The surface covered by this antibody Fv lay on an ArsR family transcriptional regulator from an unclassified Thermoplasma. It ran from a helical patch of aromatic, aliphatic and polar side chains across neighbouring strands and the loop joining them.

Target sequence: MTEDQGIEDLANDPILSSGARIGILIALFGVGKSTFTDLLRSTGLAKSSLYMHLQVLEKHGLITVKTEFTRARPRAIVRITEAGMKEINHYFDIIKRYFEEKR

Starting Fv: VH: QVQLPESGPRLVKPSETLSLTCSVSGESINSEDYFWTWIRQHPGKGLEWIGNIYYDGKTSYSPSLKTRLTISIDTSKNQFYLRLNSATAADTAVYYCARLVLRETGLGVVPSGMDVWGQGTTVTVSS VL: DIVMTQSPLSLPVTPGEPASISCRSSQSLLYLFDINLLDWYLQKPGQSPQLLIYLASKRASGVPDRFSGSGSGTYFTLKISRVEAEDVGVYYCMQVLQGPRTFGQGTKVEIK

Backbone model:
Amino acid sequence: MTEDQGIEDLANDPILSSGARIGILIALFGVGKSTFTDLLRSTGLAKSSLYMHLQVLEKHGLITVKTEFTRARPRAIVRITEAGMKEINHYFDIIKRYFEEKR
Amino acid sequence: QVQLPESGPRLVKPSETLSLTCSVSGESINSEDYFWTWIRQHPGKGLEWIGNIYYDGKTSYSPSLKTRLTISIDTSKNQFYLRLNSATAADTAVYYCARLVLRETGLGVVPSGMDVWGQGTTVTVSS
Amino acid sequence: DIVMTQSPLSLPVTPGEPASISCRSSQSLLYLFDINLLDWYLQKPGQSPQLLIYLASKRASGVPDRFSGSGSGTYFTLKISRVEAEDVGVYYCMQVLQGPRTFGQGTKVEIK
């Protein structure tokens, strides 16, 4: 009998339990990197919220943030890591299995 | 203790090249943590940023000096350099080197604070 | 270029009294969310400049706690809670947000 334990694991996941952090990882999944400003636009998060969630993701090794100094003004460049790619794919796999089970 | 003495000729003739050396002692110049910076101060005037260089050789220059200016770094000698071509009397100043700290924040790294300065060297451009 | 404007340009002080210097930038110095890329320096007579404040409000190592920095965006203040004779000199603010990095004109602090 296939059970729904994948969904329960998401609810308790220190990263994937937040819709904001899922949204950030999804936004980065397709493009690999983005600026802080572009992430504000694509996620719709408040600046303070995006700032806090990026700190959590970087602490867990799911993204990196580097300051680009080659322009007149510094920019924060956010990149998804291999671990971040694996984490969001894990999310997709759990959701996919859940709906396949229900069929 | 980190020190940044400046050295070079005190007198430069008009049209010649102004060349200065900053010798870094007490730490390696080959560091991700600093921008290596040139500042000048004209007689009786305020401070003017000239430019800076990172350990990897990337530079940023004042636009007003850019066409005459070269900043370079030699990590093996623990030195960085200022060259200002086609000197004029307007280049007469005290020249300082300084290190600009790259500071960790909650998200990334930012430049703020020149925490160590050289003693300054006076360069006069005169016939 | 970001223009930095200091006020006042000359500040005669009596030892033991507070002093305040303002610095205004032509553009916001705010980076990301809450990081203001502004420094304060003191150049004592005959000396090289020394760092007082970085990131608008953080005291550099060895700087007495009578010095404090505040402000955000385009307006910043350096305060000395009780001026001492050794505090005379020229104070500069500097924006370090973008090139060309630029200083204010300086504020000369001297004993009355």
């Amino acid at each position: 009998m296939t059970e729904d334990q994948g969904i329960e694991d998401l609810a308790n996941d220190p990263i994937l339990s937040s819709g904001a952090r899922i949204g950030i990882l999804i936004a980065l999944f397709g493009v690999g990197k983005s600026t802080f400003t572009d992430l504000l636009r694509s996620t719709g998060l408040a600046k303070s919220s995006l700032y806090m969630h990026l700190q959590v993701l970087e602490k867990h090794g799911l993204i990196t943030v580097k300051t680009e100094f080659t322009r007149a003004r510094p920019r924060a460049i956010v990149r998804i890591t291999e671990a971040g790619m694996k984490e969001i794919n894990h999310y997709f796999d759990i959701i996919k299995r859940y709906f396949e089970e229900k069929r | 203790q980190v020190q940044l003495p400046e050295s070079g000729p005190r007198l430069v003739k008009p049209s010649e090249t102004l060349s200065l050396t900053c010798s870094v002692s007490g730490e390696s110049i080959n560091s991700e943590d600093y921008f290596w910076t040139w500042i000048r101060q004209h007689p009786g005037k305020g401070l003017e940023w000239i430019g800076n260089i990172y350990y990897d050789g990337k530079t940023s220059y004042s636009p007003s000096l850019k066409t005459r200016l070269t900043i370079s770094i030699d990590t093996s000698k623990n030195q960085f350099y200022l060259r200002l071509n086609s000197a004029t009397a307007a280049d007469t100043a005290v020249y300082y080197c300084a290190r600009l700290v790259l500071r960790e924040t909650g998200l990334g790294v930012v430049p703020s604070g020149m925490d160590v300065w050289g003693q300054g060297t006076t360069v006069t451009v005169s016939s | 270029d970001i223009v930095m404007t200091q006020s006042p340009l000359s500040l005669p002080v009596t030892p033991g009294e507070p002093a305040s210097i303002s610095c205004r930038s032509s553009q916001s110095l705010l980076y990301l969310f809450d990081i203001n890329l502004l420094d304060w320096y003191l150049q004592k007579p005959g000396q090289s400049p020394q760092l007082l404040i970085y990131l608008a409000s953080k005291r550099a190592s060895g700087v007495p706690d009578r010095f404090s920095g505040s402000g955000s965006g385009t307006y910043f203040t350096l305060k000395i809670s009780r001026v001492e004779a050794e505090d005379v000199g020229v104070y500069y603010c500097m924006q370090v947000l973008q090139g060309p990095r630029t200083f204010g004109q300086g504020t000369k602090v001297e004993i009355k």

All structures were modelled, and all binding outcomes were predicted from them, not measured. Binder residues are marked heavy or light, and the rest belong to the target. Numbering runs sequentially along each chain and follows no antibody scheme. Each candidate was built on the best design so far, called the template.

## Candidate 1

Phenylalanine went in place of light Leu32, which rested against Phe36, Tyr51 and Ala76. Introduced into the starting Fv, the swap was a predicted setback for binding. No reliable pose emerged; the ring may have been too bulky here.

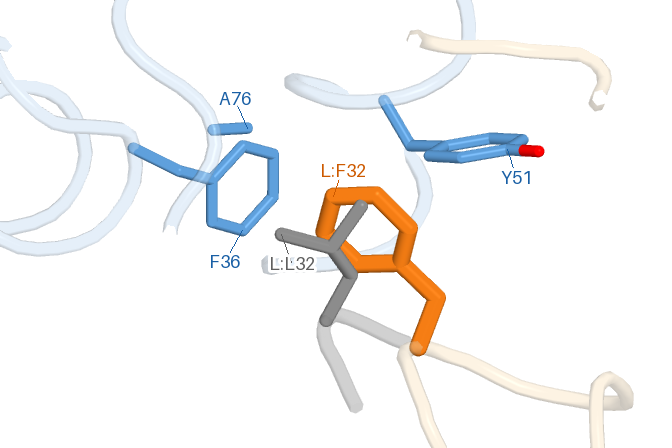
Phenylalanine (orange) in place of light Leu32 (gray), with target Phe36, Tyr51 and Ala76 in blue. Here and below, any dashes link polar atoms that lie close in one sampled model; the discussion ignores those that don't recur across predictions.

## Candidate 2

Tryptophan went in place of both heavy Leu107, which touched Tyr51, Leu54 and Val65, and light Leu97, which touched Arg73 and Pro74. Against the template, computed binding was far worse. The complex could not be modelled with confidence, perhaps because one or both indoles crowded the interface.

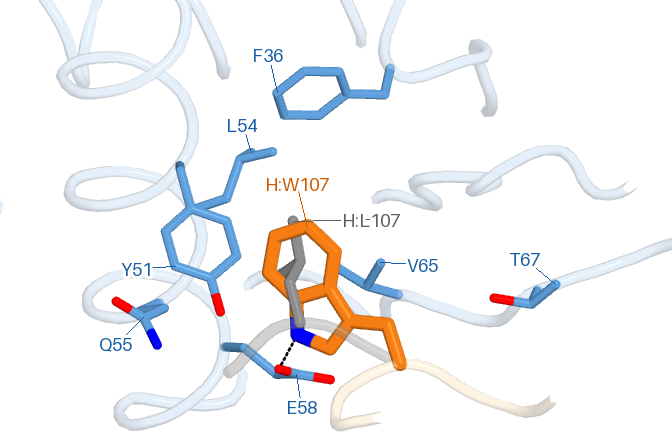
Tryptophan in place of heavy Leu107, near target Tyr51, Leu54 and Val65.

## Candidate 3

This candidate had valine in place of light Phe33, which lay against Lys47, Ser48 and Tyr51, and arginine in place of light Leu37, which grazed Pro74. Relative to the template, predicted binding deteriorated sharply. The pose was uncertain. Lost packing or added positive charge near the target's arginines could have been responsible.

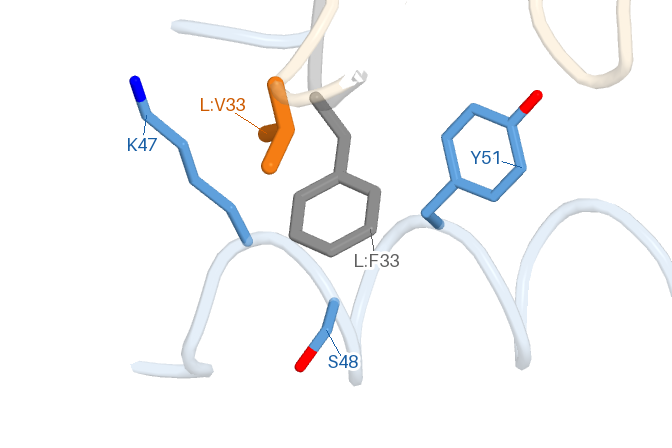
Valine in place of light Phe33, overlaid on the template's pose beside target Lys47, Ser48 and Tyr51.

## Candidate 4

Glutamate went in place of light Tyr31, which covered Pro74 and hydrogen-bonded to the Ala76 backbone. In this binder, the swap was a large setback for expected binding. No dependable pose was found. A shorter, charged side chain probably could not reproduce the ring's fit against proline or the hydroxyl's reach.

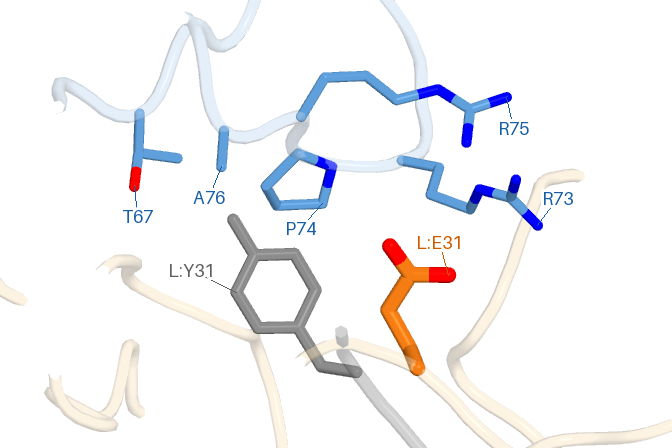
Glutamate in place of light Tyr31, near target Pro74, Arg75 and Ala76.

## Candidate 5

Asparagine went in place of heavy Asp33, which had no stable target contact, and isoleucine in place of heavy Leu107, which met Tyr51, Leu54 and Val65. Against the template, predicted binding came out better, and both swaps were kept.

Heavy Asn33 remained unengaged, while heavy Ile107 sat against Phe36 and Tyr51. Elsewhere, heavy Val109 gained packing with Thr67 and heavy Pro111 with Pro74, while light Leu32 left Tyr51 and Ala76. Isoleucine's different branching may have reseated the loop, but neither swap was tested alone.

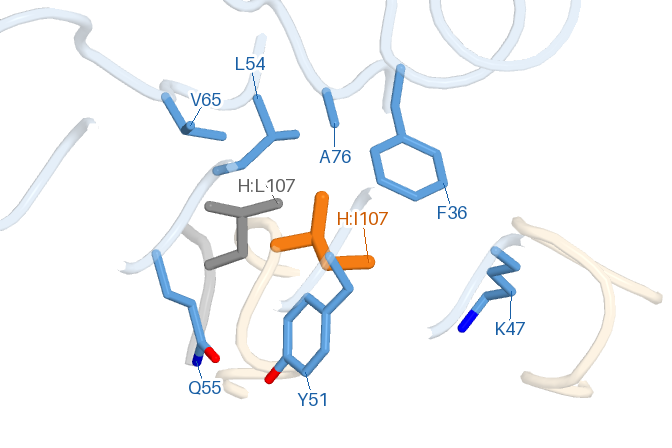
Isoleucine in place of heavy Leu107, near target Phe36, Tyr51 and Leu54.

## Candidate 6

Phenylalanine in place of light Leu32, then touching Phe36, was paired with threonine in place of light Asp34, which formed a salt bridge with Lys47. Relative to the template, modelled binding fell steeply. The pose was unresolved. Removing the charge pair may have compounded the ring's earlier cost.

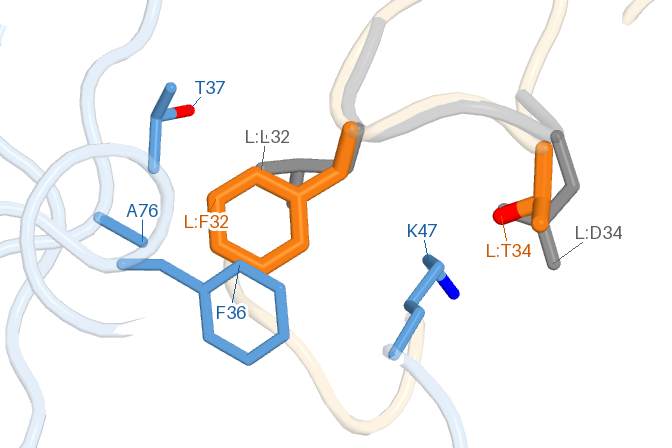
Phenylalanine and threonine in place of light Leu32 and light Asp34, overlaid on the template's pose near target Phe36 and Lys47.

## Candidate 7

Phenylalanine went in place of heavy Pro111, which contacted Phe69 and Pro74, and tyrosine in place of light Phe33, which contacted Leu40 and Lys47. Introduced together, they were a major predicted setback for binding. No trustworthy pose resulted. Losing proline's rigidity or burying a new hydroxyl might explain it.

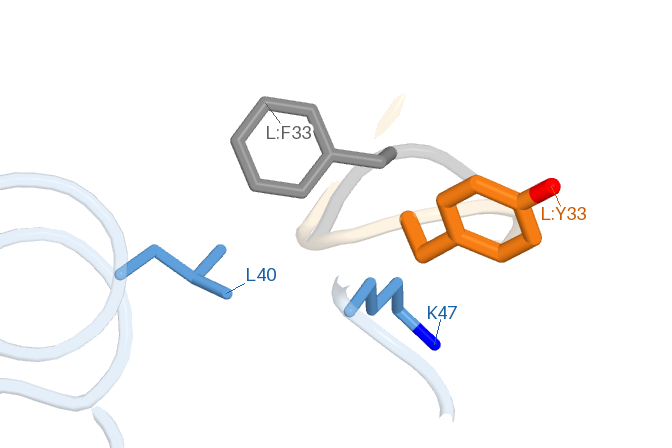
Tyrosine in place of light Phe33, overlaid on the template's pose beside target Leu40 and Lys47.

## Candidate 8

Lysine went in place of heavy Glu104, which lacked a steady partner, and tyrosine in place of light Arg101, which hydrogen-bonded to the Ala72 backbone. Against the template, computed binding was better, and both were carried forward.

Light Tyr101 kept that bond and also leaned on Ala72, as did heavy Ser60. Heavy Lys104 had no stable contact in this model. Closer packing around the target loop, the charge reversal, or both may have helped.

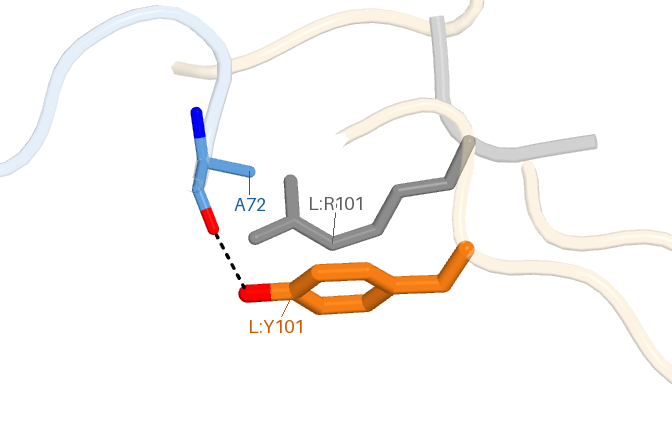
Tyrosine in place of light Arg101, beside target Ala72.

## Candidate 9

Isoleucine went in place of light Phe33, which lay along Lys47, Ser48 and Tyr51. Relative to the template, predicted binding persisted about unchanged, and the swap was not adopted. Isoleucine touched the same residues, suggesting that an aromatic ring was dispensable here.

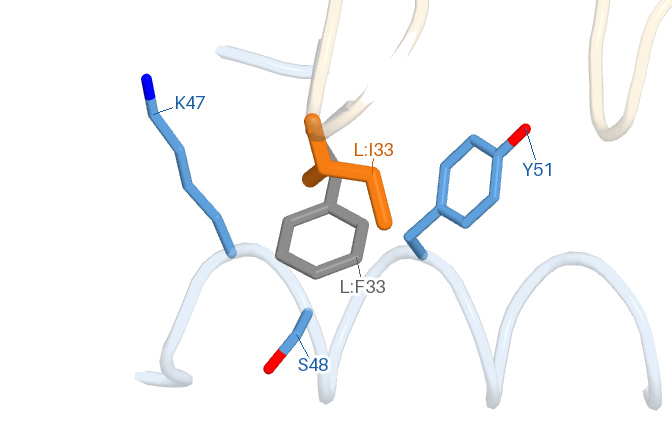
Isoleucine in place of light Phe33, with target Lys47, Ser48 and Tyr51.

## Candidate 10

Valine went in place of heavy Gly106, whose backbone hydrogen-bonded to Tyr51, and methionine in place of light Gln98, which lay against Arg73 and hydrogen-bonded to it. In this binder, the pair was a large setback for modelled binding. Each newcomer touched the same partner without the hydrogen bond, and light Leu97 lost Arg73. Nonpolar contact apparently could not replace those bonds, though glycine's flexibility may also have mattered.

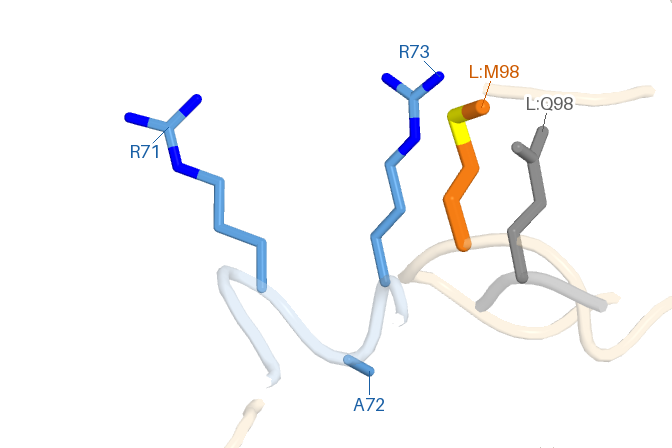
Methionine in place of light Gln98, with target Arg71, Ala72 and Arg73.

## Candidate 11

Leucine went in place of heavy Phe35, which met Phe69, and tryptophan in place of light Leu32, which met Phe36 and Tyr51. Against the template, expected binding was far worse.

Heavy Leu35 lost Phe69. Light Trp32 kept its neighbours and added Ala76, but hydrogen bonds from light Tyr31 to Ala76 and light Gln98 to Arg73 disappeared. The indole may have displaced nearby loops, an effect inseparable here from the lost aromatic pairing.

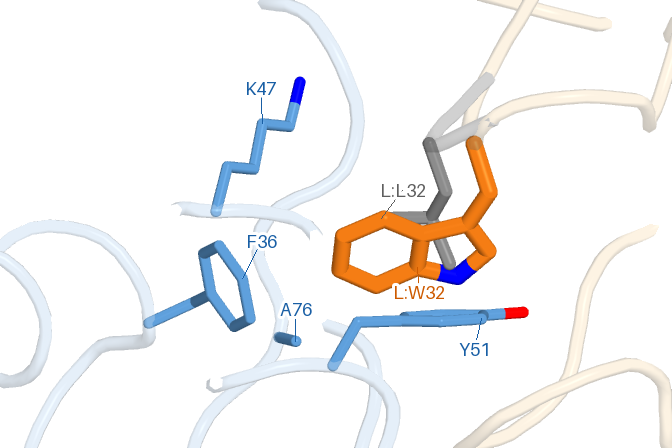
Tryptophan in place of light Leu32, with the template overlaid on the new pose near target Phe36, Tyr51 and Ala76.

## Candidate 12

Glutamine went in place of heavy Thr105, which only brushed Tyr51. Relative to the template, predicted binding improved, and the swap was kept. Glutamine touched Tyr51 just as lightly, so the contacts did not explain the gain.

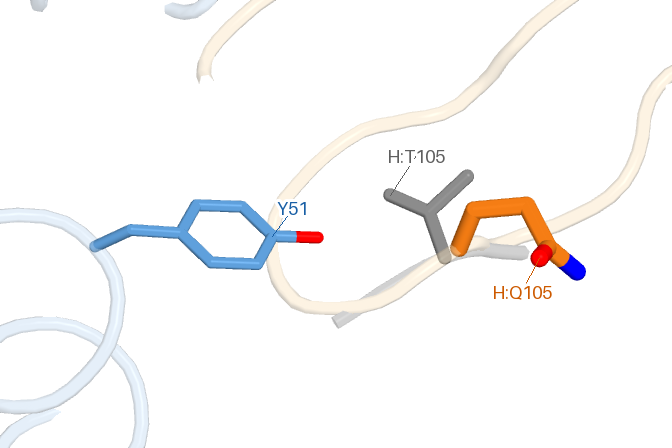
Glutamine in place of heavy Thr105, beside target Tyr51.

## Candidate 13

Valine went in place of light Ile35, which scarcely reached Tyr51. Introduced alone, it was a large predicted setback for binding. Valine made no lasting contact. Although new contacts formed with Pro74 and Phe36, heavy Ile107 left Leu54 and Gln55, and heavy Lys104 lost a salt bridge it had by then made with Glu58. The missing methyl group may have supported the loops indirectly.

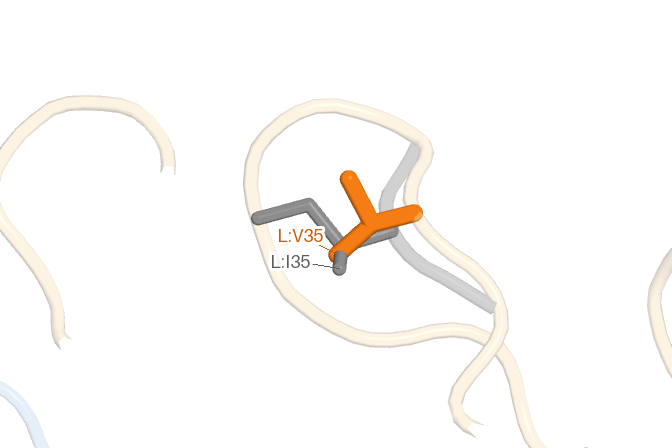
Valine in place of light Ile35, with the template overlaid on the new pose and no target residue near enough to draw.

## Candidate 14

Tyrosine went in place of heavy Gln105, which skimmed Tyr51, and histidine in place of light Tyr31, which covered Pro74 and Arg75 and hydrogen-bonded to the Ala76 backbone. Against the template, computed binding was much worse. Heavy Tyr105 found no steady partner, light His31 retained only Pro74, and the Glu58 salt bridge vanished. Histidine was plausibly too short to reach Ala76, though either swap could have contributed.

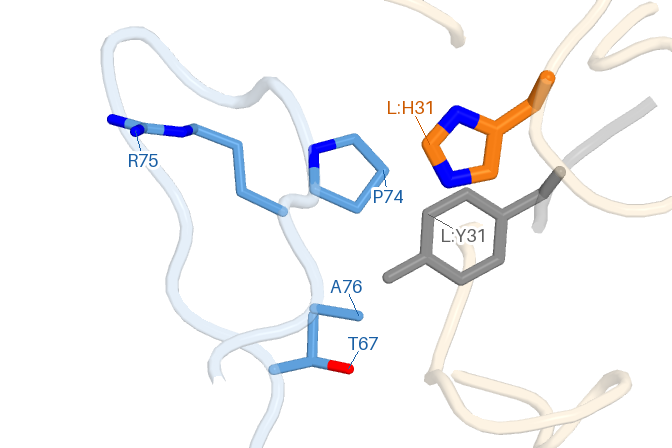
Histidine in place of light Tyr31, near target Pro74, Arg75 and Ala76.

## Candidate 15

Threonine went in place of heavy Ile107, nestled among Tyr51, Leu54, Gln55 and Val65, and asparagine in place of light Gly99, which shared a backbone hydrogen bond with Arg71. Relative to the template, predicted binding deteriorated. Heavy Thr107 packed only against Tyr51 and hydrogen-bonded to Glu58. Light Asn99 bonded to the Ala72 backbone, while light Tyr101 lost its bond there. The new polar contacts seemingly did not repay the losses.

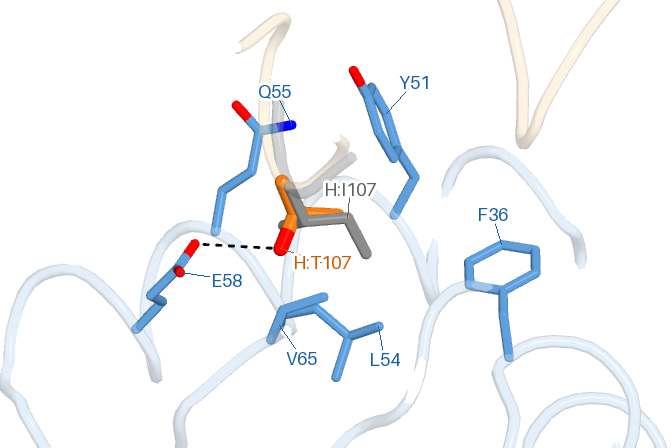
Threonine in place of heavy Ile107, near target Tyr51, Leu54 and Glu58.

## Candidate 16

Arginine went in place of heavy Val109, which held Thr67 through packing and a backbone hydrogen bond. In this binder, the swap was neutral for predicted binding and was not kept. Arginine preserved both interactions, suggesting that the backbone mattered more than the side chain.

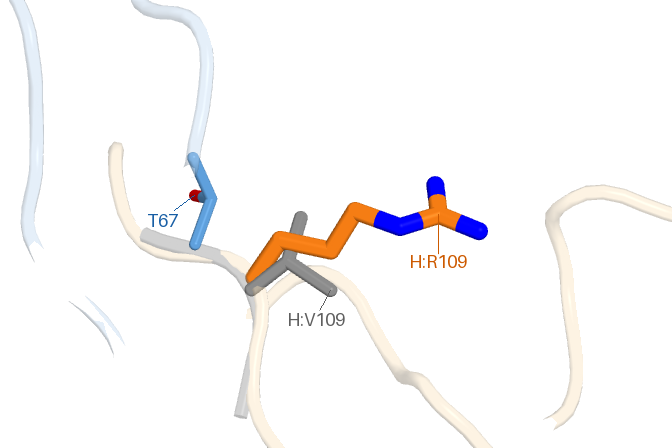
Arginine in place of heavy Val109, beside target Thr67.

## The resulting design

Candidate 12 was the overall best, with a confidently modelled interface and far better predicted binding than the start. It carried heavy Asn33, heavy Lys104, heavy Gln105, heavy Ile107 and light Tyr101.

Final Fv: VH: QVQLPESGPRLVKPSETLSLTCSVSGESINSENYFWTWIRQHPGKGLEWIGNIYYDGKTSYSPSLKTRLTISIDTSKNQFYLRLNSATAADTAVYYCARLVLRKQGIGVVPSGMDVWGQGTTVTVSS VL: DIVMTQSPLSLPVTPGEPASISCRSSQSLLYLFDINLLDWYLQKPGQSPQLLIYLASKRASGVPDRFSGSGSGTYFTLKISRVEAEDVGVYYCMQVLQGPYTFGQGTKVEIK

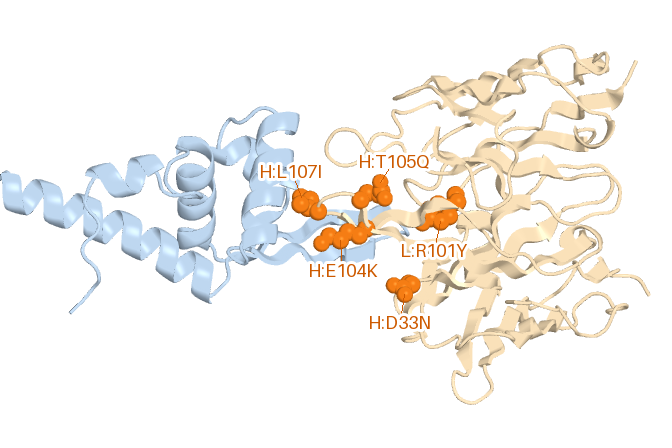
The final complex, with the target pale blue, the binder pale orange and side chains changed from the start as orange spheres.

## What the target wanted

On the helical patch around Tyr51, the predictions favored medium-sized aliphatic side chains: isoleucine at heavy 107 and leucine at light 32. Light 33 accepted phenylalanine or isoleucine, and lysine at heavy 104 could pair with Glu58.

Along the strands and loop, they favored tyrosine at light 31 and light 101, each combining packing with a hydrogen bond to the target backbone, and glutamine at light 98 for Arg73. Heavy Phe35 and heavy Pro111 held Phe69, while heavy 109 bonded to Thr67 as either valine or arginine.

Single swaps argued against phenylalanine at light 32, glutamate at light 31 and shortening light Ile35. Paired swaps argued, less conclusively, against very bulky or polar residues at heavy 107, replacing loop glycines or proline, and giving up the salt bridge from light Asp34 to Lys47.